Student: The target is the TATA-box-binding protein from a Euryarchaeota archaeon.

Target sequence: MSDEGLKSENGEMLAEFSLGKAVLLELANERFNDINLDNNINALRIDAKRHECRIILFSNGKGIVLGQKSRKVIELAVSYWKNLLEKEGTLA

Starting nanobody: EVQLQESGGGLVQAGGSLRLSCAASGSSISNYDGGWYRQAPGKQREVVAVITPRGSTYYVDSVKGRFTISRDNAKNTVYLQMNSLKPEDTAVYYCNVWRYGGKFTSEWGKGTLVTVSS

Backbone model:
């Protein structure tokens, strides 16, 4: 995964990632209560509560992780959501 | 419930600068992610910049080094400083703030028009 994590002065990181697959946005929105489709920006907003972060995931499979301080937890969050989305048939 | 009002748009020559403001009312947005988005005529609205409650920022590649997103929680406001403006930056600029606790935590505002002339 591409990762250009930028640490702020408070230790929080913002990380970019790619799932390597397109995302069926409308289907993902239907399958998951923690996902909100934002048709205005053609993206999902994901409440990644388990990993204490938030994700914006675009239809091309690229995304950003917000609000986490740990690179390892970010990696776990991305892997977790990729697996869930794949299991529900929402990645193309 | 949060209500957003964008301001600061206008007509500016290429190379110029503008500062956009997004004033929130109804509730504090100190724990919200904030963002600026833009929509050029006939195009999909796109993310421009995002800022977290703790101040981490993200920028789309086309604006990196030229735009700066910031927030002032005491004023319940998110800002976008736009420098070195180009004609391709012409769009209606929208603010949105976001936290989980439901499907949506705020409505989009009406936007503020930025026109950059060559």

Tutor: Every structure and outcome here comes from prediction rather than measurement, so real binding may differ.

Student: Numbering sequentially along each chain, what does Y58V in the nanobody's CDR2 do?

Tutor: It is predicted to diminish binding sharply. Tyr58 lies against the target's Leu14, Glu16 and Ile64, whereas with valine no reliable complex emerges. Valine is probably too short to cover that largely hydrophobic strand surface.

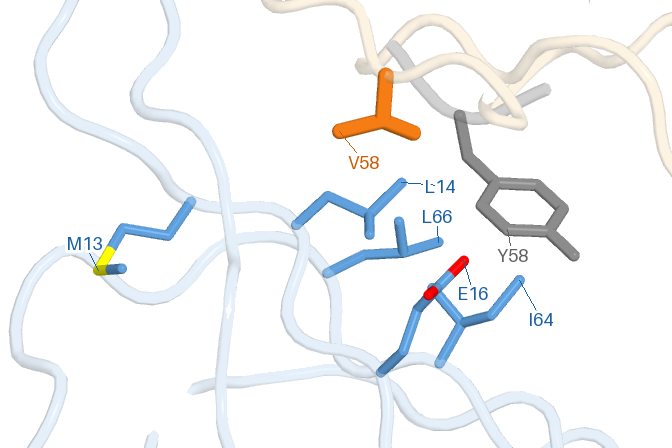
Y58V near target Leu14, Glu16 and Ile64, with the old side chain gray, the new one orange and target residues blue. Only one of the repeated predictions is pictured each time, with dashes for its possible hydrogen bonds; some don't hold up in repeat predictions, and the text doesn't count them.

Student: What about S56A, also in CDR2?

Tutor: The modelled interaction gets much stronger. Ser56 hydrogen-bonds to target Ser8 and Glu12; alanine gives up those bonds but rests against Glu12 and Leu14. Framework Gln44 also gains contact with target Asn42. A small nonpolar group may suit the edge of Leu14 better than a hydroxyl. This candidate becomes the parent.

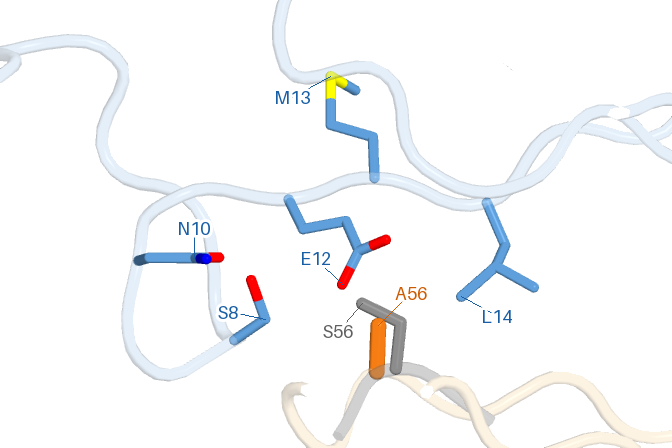
S56A beside target Ser8, Glu12 and Leu14.

Student: And T52K in the same loop?

Tutor: Expect greatly reduced affinity. Thr52 touches and hydrogen-bonds to target Glu12, and lysine leaves the complex without a dependable pose. Its charge complements glutamate, but its length may not fit here.

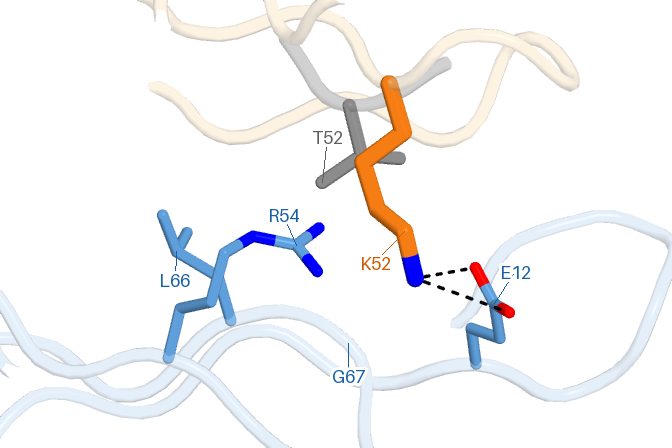
T52K with target Glu12, Arg54 and Leu66.

Student: How does S106P in CDR3 fare?

Tutor: The modelled interaction gets weaker. Ser106 only grazes target Asp38 and Arg45. Proline leans on Asp38, but offers no side-chain hydrogen bonds and restricts the backbone, either of which could outweigh that contact.

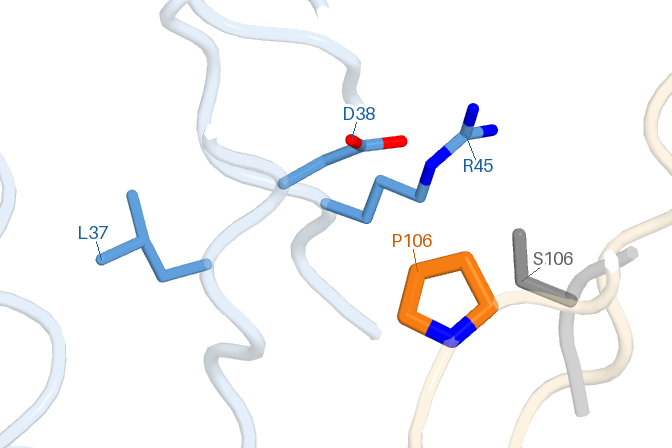
S106P near target Asp38 and Arg45.

Student: What happens with D33N in CDR1?

Tutor: This mutation is expected to reduce affinity severely. Asp33 forms a salt bridge with target Arg54, and the asparagine candidate has no convincing bound arrangement. Since asparagine keeps nearly the same shape, the missing charge is the likely cause.

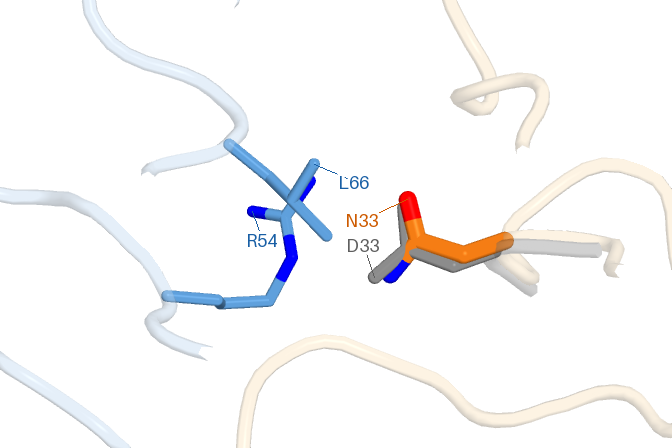
D33N laid onto the parent's pose, with target Arg54 and Leu66.

Student: What does Y58L do?

Tutor: It is predicted to boost binding. In the parent, Tyr58 contacts target Leu14, Glu16 and Ile64 and hydrogen-bonds to Glu16. Leucine loses the bond, keeps all three neighbours and adds Ala15, though binder Gln44 stops packing against target Asn42. Reaching further than valine, leucine seems to fit this patch well. The new parent carries S56A+Y58L.

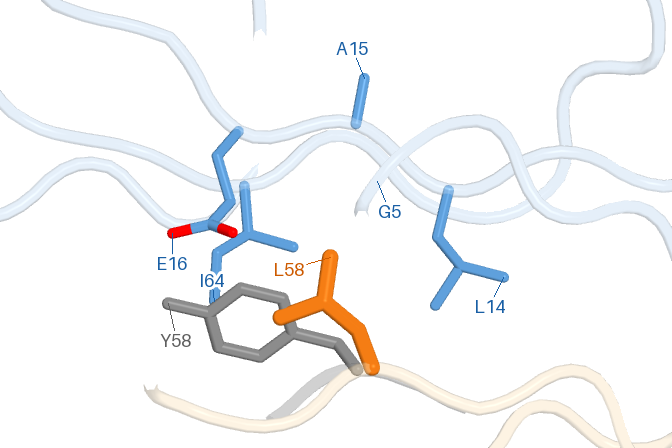
Y58L against target Leu14, Ala15, Glu16 and Ile64.

Student: How about S106K?

Tutor: Predicted binding falls steeply. Serine's light touch on target Asp38 and Arg45 gives way to no lasting contact. Binder Gly101 gains a backbone hydrogen bond to target Asp47, but binder Gln44, Thr52 and Leu58 each lose an interaction. Repulsion from target Arg45 may keep lysine from pairing with Asp38.

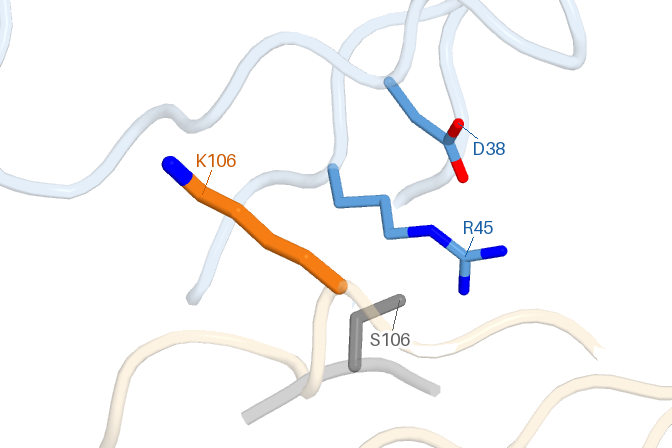
S106K beside target Asp38 and Arg45.

Student: And D33I?

Tutor: The modelled interaction becomes far weaker. Asp33 now touches target Leu66 as well as bridging to target Arg54; with isoleucine, the nanobody cannot be placed reliably. A hydrophobic group might suit Leu66, but cannot replace the charge pair.

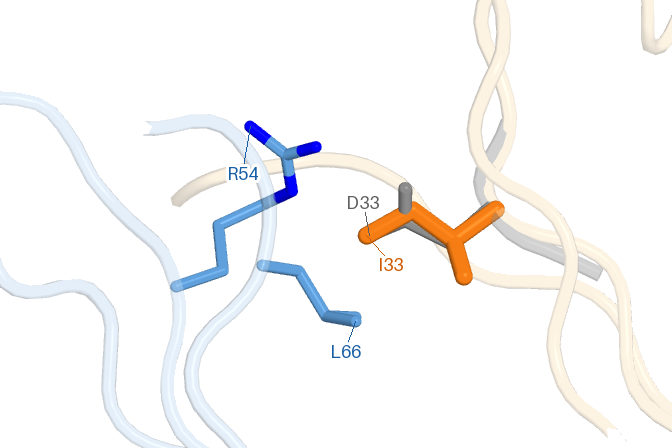
D33I laid onto the parent's pose, near target Arg54 and Leu66.

Student: What comes of P53T in CDR2?

Tutor: A large reduction in affinity is expected. Both proline and threonine merely brush target Arg54, so the contacts don't explain it. Perhaps proline's rigidity holds the loop in shape.

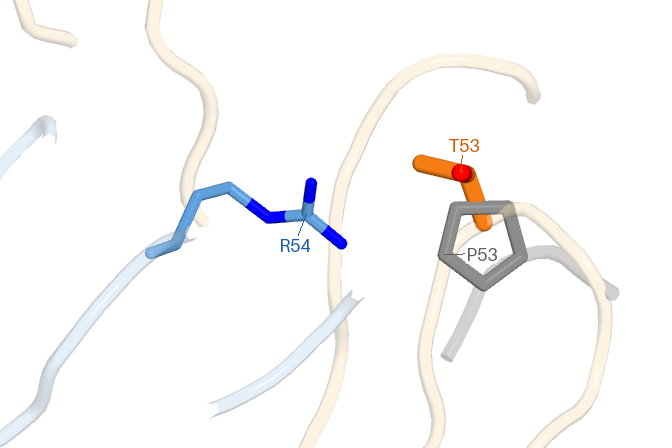
P53T near target Arg54.

Student: What is the effect of S106V?

Tutor: It is predicted to diminish binding substantially. Valine presses on target Arg45, which serine hardly reaches, and binder Tyr100 loses both its packing and its backbone hydrogen bond with that residue. Binder Thr52 also loses target Leu66. New hydrogen bonds from binder Tyr37 and Gly101 apparently don't compensate. Valine may disturb how CDR3 sits around the arginine.

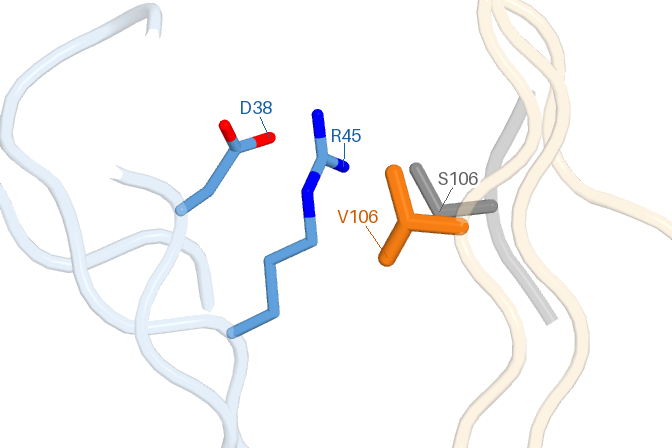
S106V with target Asp38 and Arg45.

Student: And with D33S?

Tutor: Computed affinity drops heavily. Aspartate's salt bridge to target Arg54 and contact with Leu66 are replaced by no trustworthy pose. Three different neutral residues behave alike here, which points to a need for negative charge.

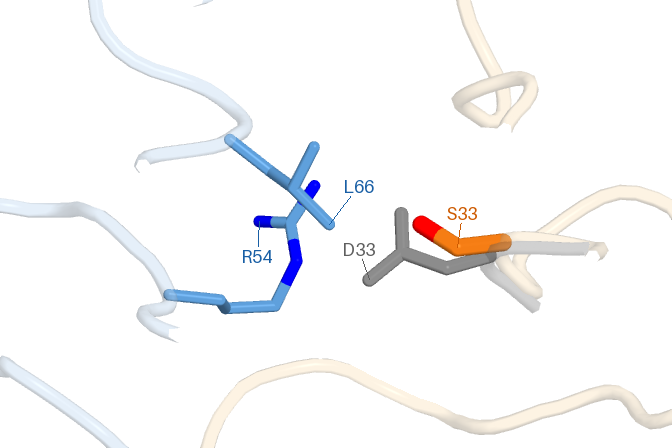
D33S laid onto the parent's pose, alongside target Arg54 and Leu66.

Student: How does L58E turn out?

Tutor: The modelled interaction gets much weaker. Leucine covers target Leu14, Ala15, Glu16 and Ile64, while the glutamate candidate finds no settled position. A carboxylate would face hydrophobic side chains and the like charge of Glu16, both probably unfavorable.

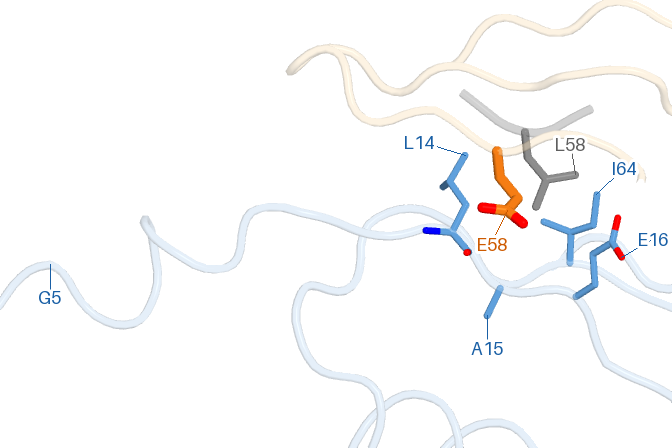
L58E among target Leu14, Ala15, Glu16 and Ile64.

Student: What about F104D in CDR3?

Tutor: It is expected to reduce affinity considerably. Phe104 lies against target Asn36 and Arg45; aspartate only skims Asn36 and makes no salt bridge. The ring's broad surface seems more useful here than an opposite charge.

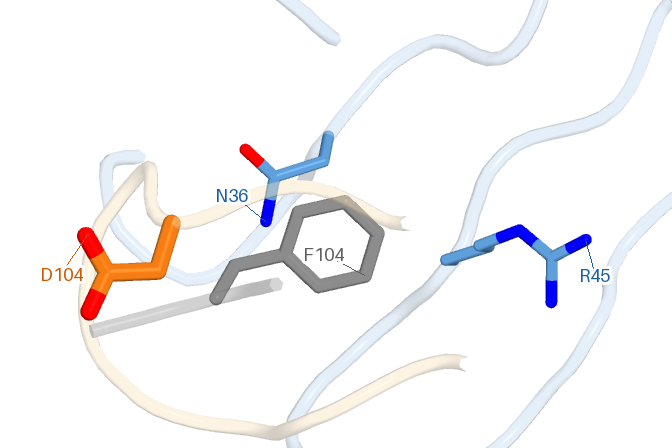
F104D beside target Asn36 and Arg45.

Student: And L58F?

Tutor: This is predicted to diminish binding markedly. Phenylalanine keeps leucine's contacts with target Leu14, Glu16 and Ile64 but misses Ala15. That small difference hardly explains so large a drop. The ring may fit less snugly, and it lacks the hydroxyl tyrosine offered to Glu16.

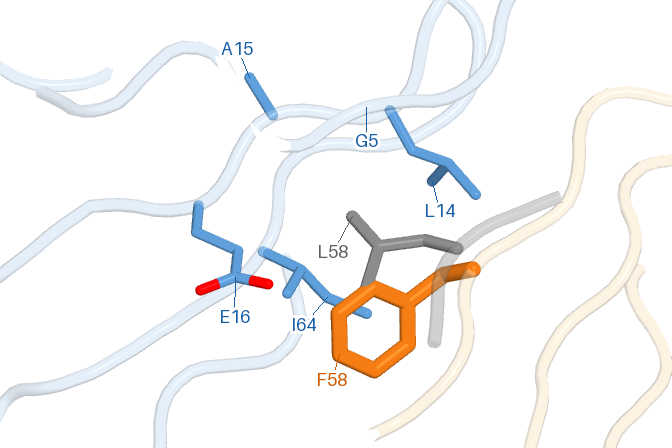
L58F against target Leu14, Ala15, Glu16 and Ile64.

Student: What does S106Y give?

Tutor: Much lower affinity is expected. Unlike serine, tyrosine packs against target Asp38 and Arg45, and it hydrogen-bonds to the target's Leu37 backbone. However, binder Tyr100 loses its bond to the target's Arg45 backbone, and binder Gln44 switches hydrogen-bond partners. The bulky ring may gain contacts at its neighbours' expense.

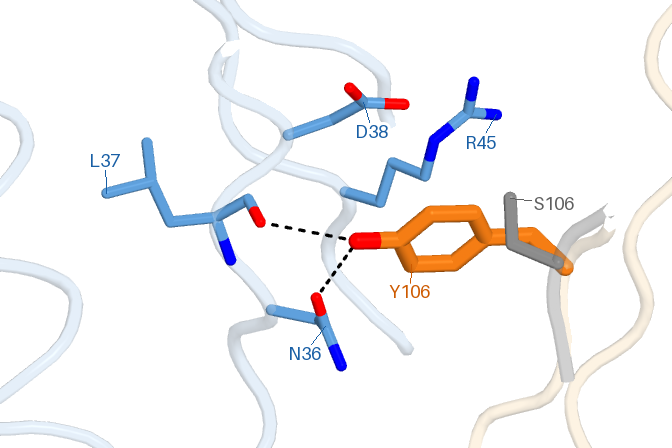
S106Y near target Leu37, Asp38 and Arg45.

Student: And S106N?

Tutor: It is expected to enhance affinity. Where serine scarcely meets target Asp38 and Arg45, asparagine hydrogen-bonds to both. Its compact amide can donate to the carboxylate and accept from the arginine, which plausibly explains the gain. This mutation is kept.

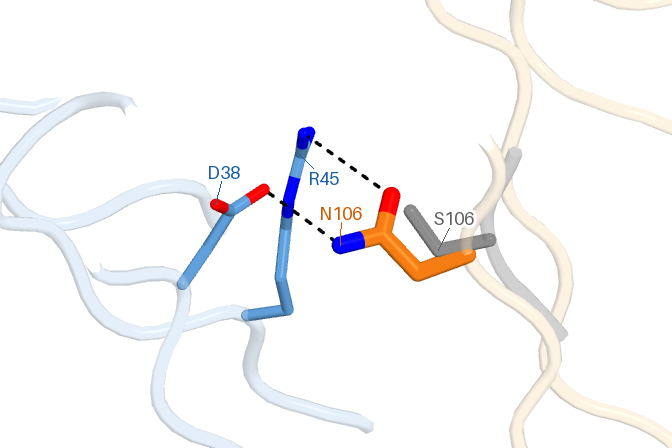
S106N with target Asp38 and Arg45.

Student: Which design comes out best overall?

Tutor: The one carrying S56A+Y58L+S106N. It has a confidently modelled interface and is predicted to bind far more strongly than the starting nanobody.

Its sequence: EVQLQESGGGLVQAGGSLRLSCAASGSSISNYDGGWYRQAPGKQREVVAVITPRGATLYVDSVKGRFTISRDNAKNTVYLQMNSLKPEDTAVYYCNVWRYGGKFTNEWGKGTLVTVSS

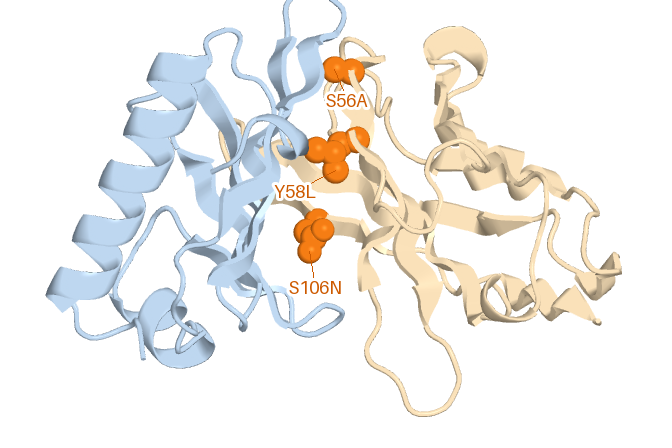
The final complex, target pale blue and binder pale orange, with side chains that differ from the start as orange spheres.

Student: So what does this target want from a binder?

Tutor: The predictions favor a negative charge at binder position 33, facing target Arg54. In CDR2, they favor leucine at 58 over the target's Leu14 and Ile64, a small nonpolar alanine at 56, Thr52 bonding to target Glu12, and proline at 53.

Around target Arg45, they favor an aromatic ring at 104 and a compact, neutral amide at 106 that also reaches target Asp38. Binder Asn96, Trp98 and Tyr100 engage that arginine too, while framework Tyr37, Arg45, Val47 and Trp108 meet the target's Asn40, Ile41 and Phe58, though none of these binder residues is varied here.

The predictions argue against neutral residues at 33, lysine at 52, threonine at 53, aspartate at 104, and valine, glutamate or phenylalanine at 58. At 106, they disfavor rigid, positively charged, hydrophobic or bulky replacements, even those that touch more of the target.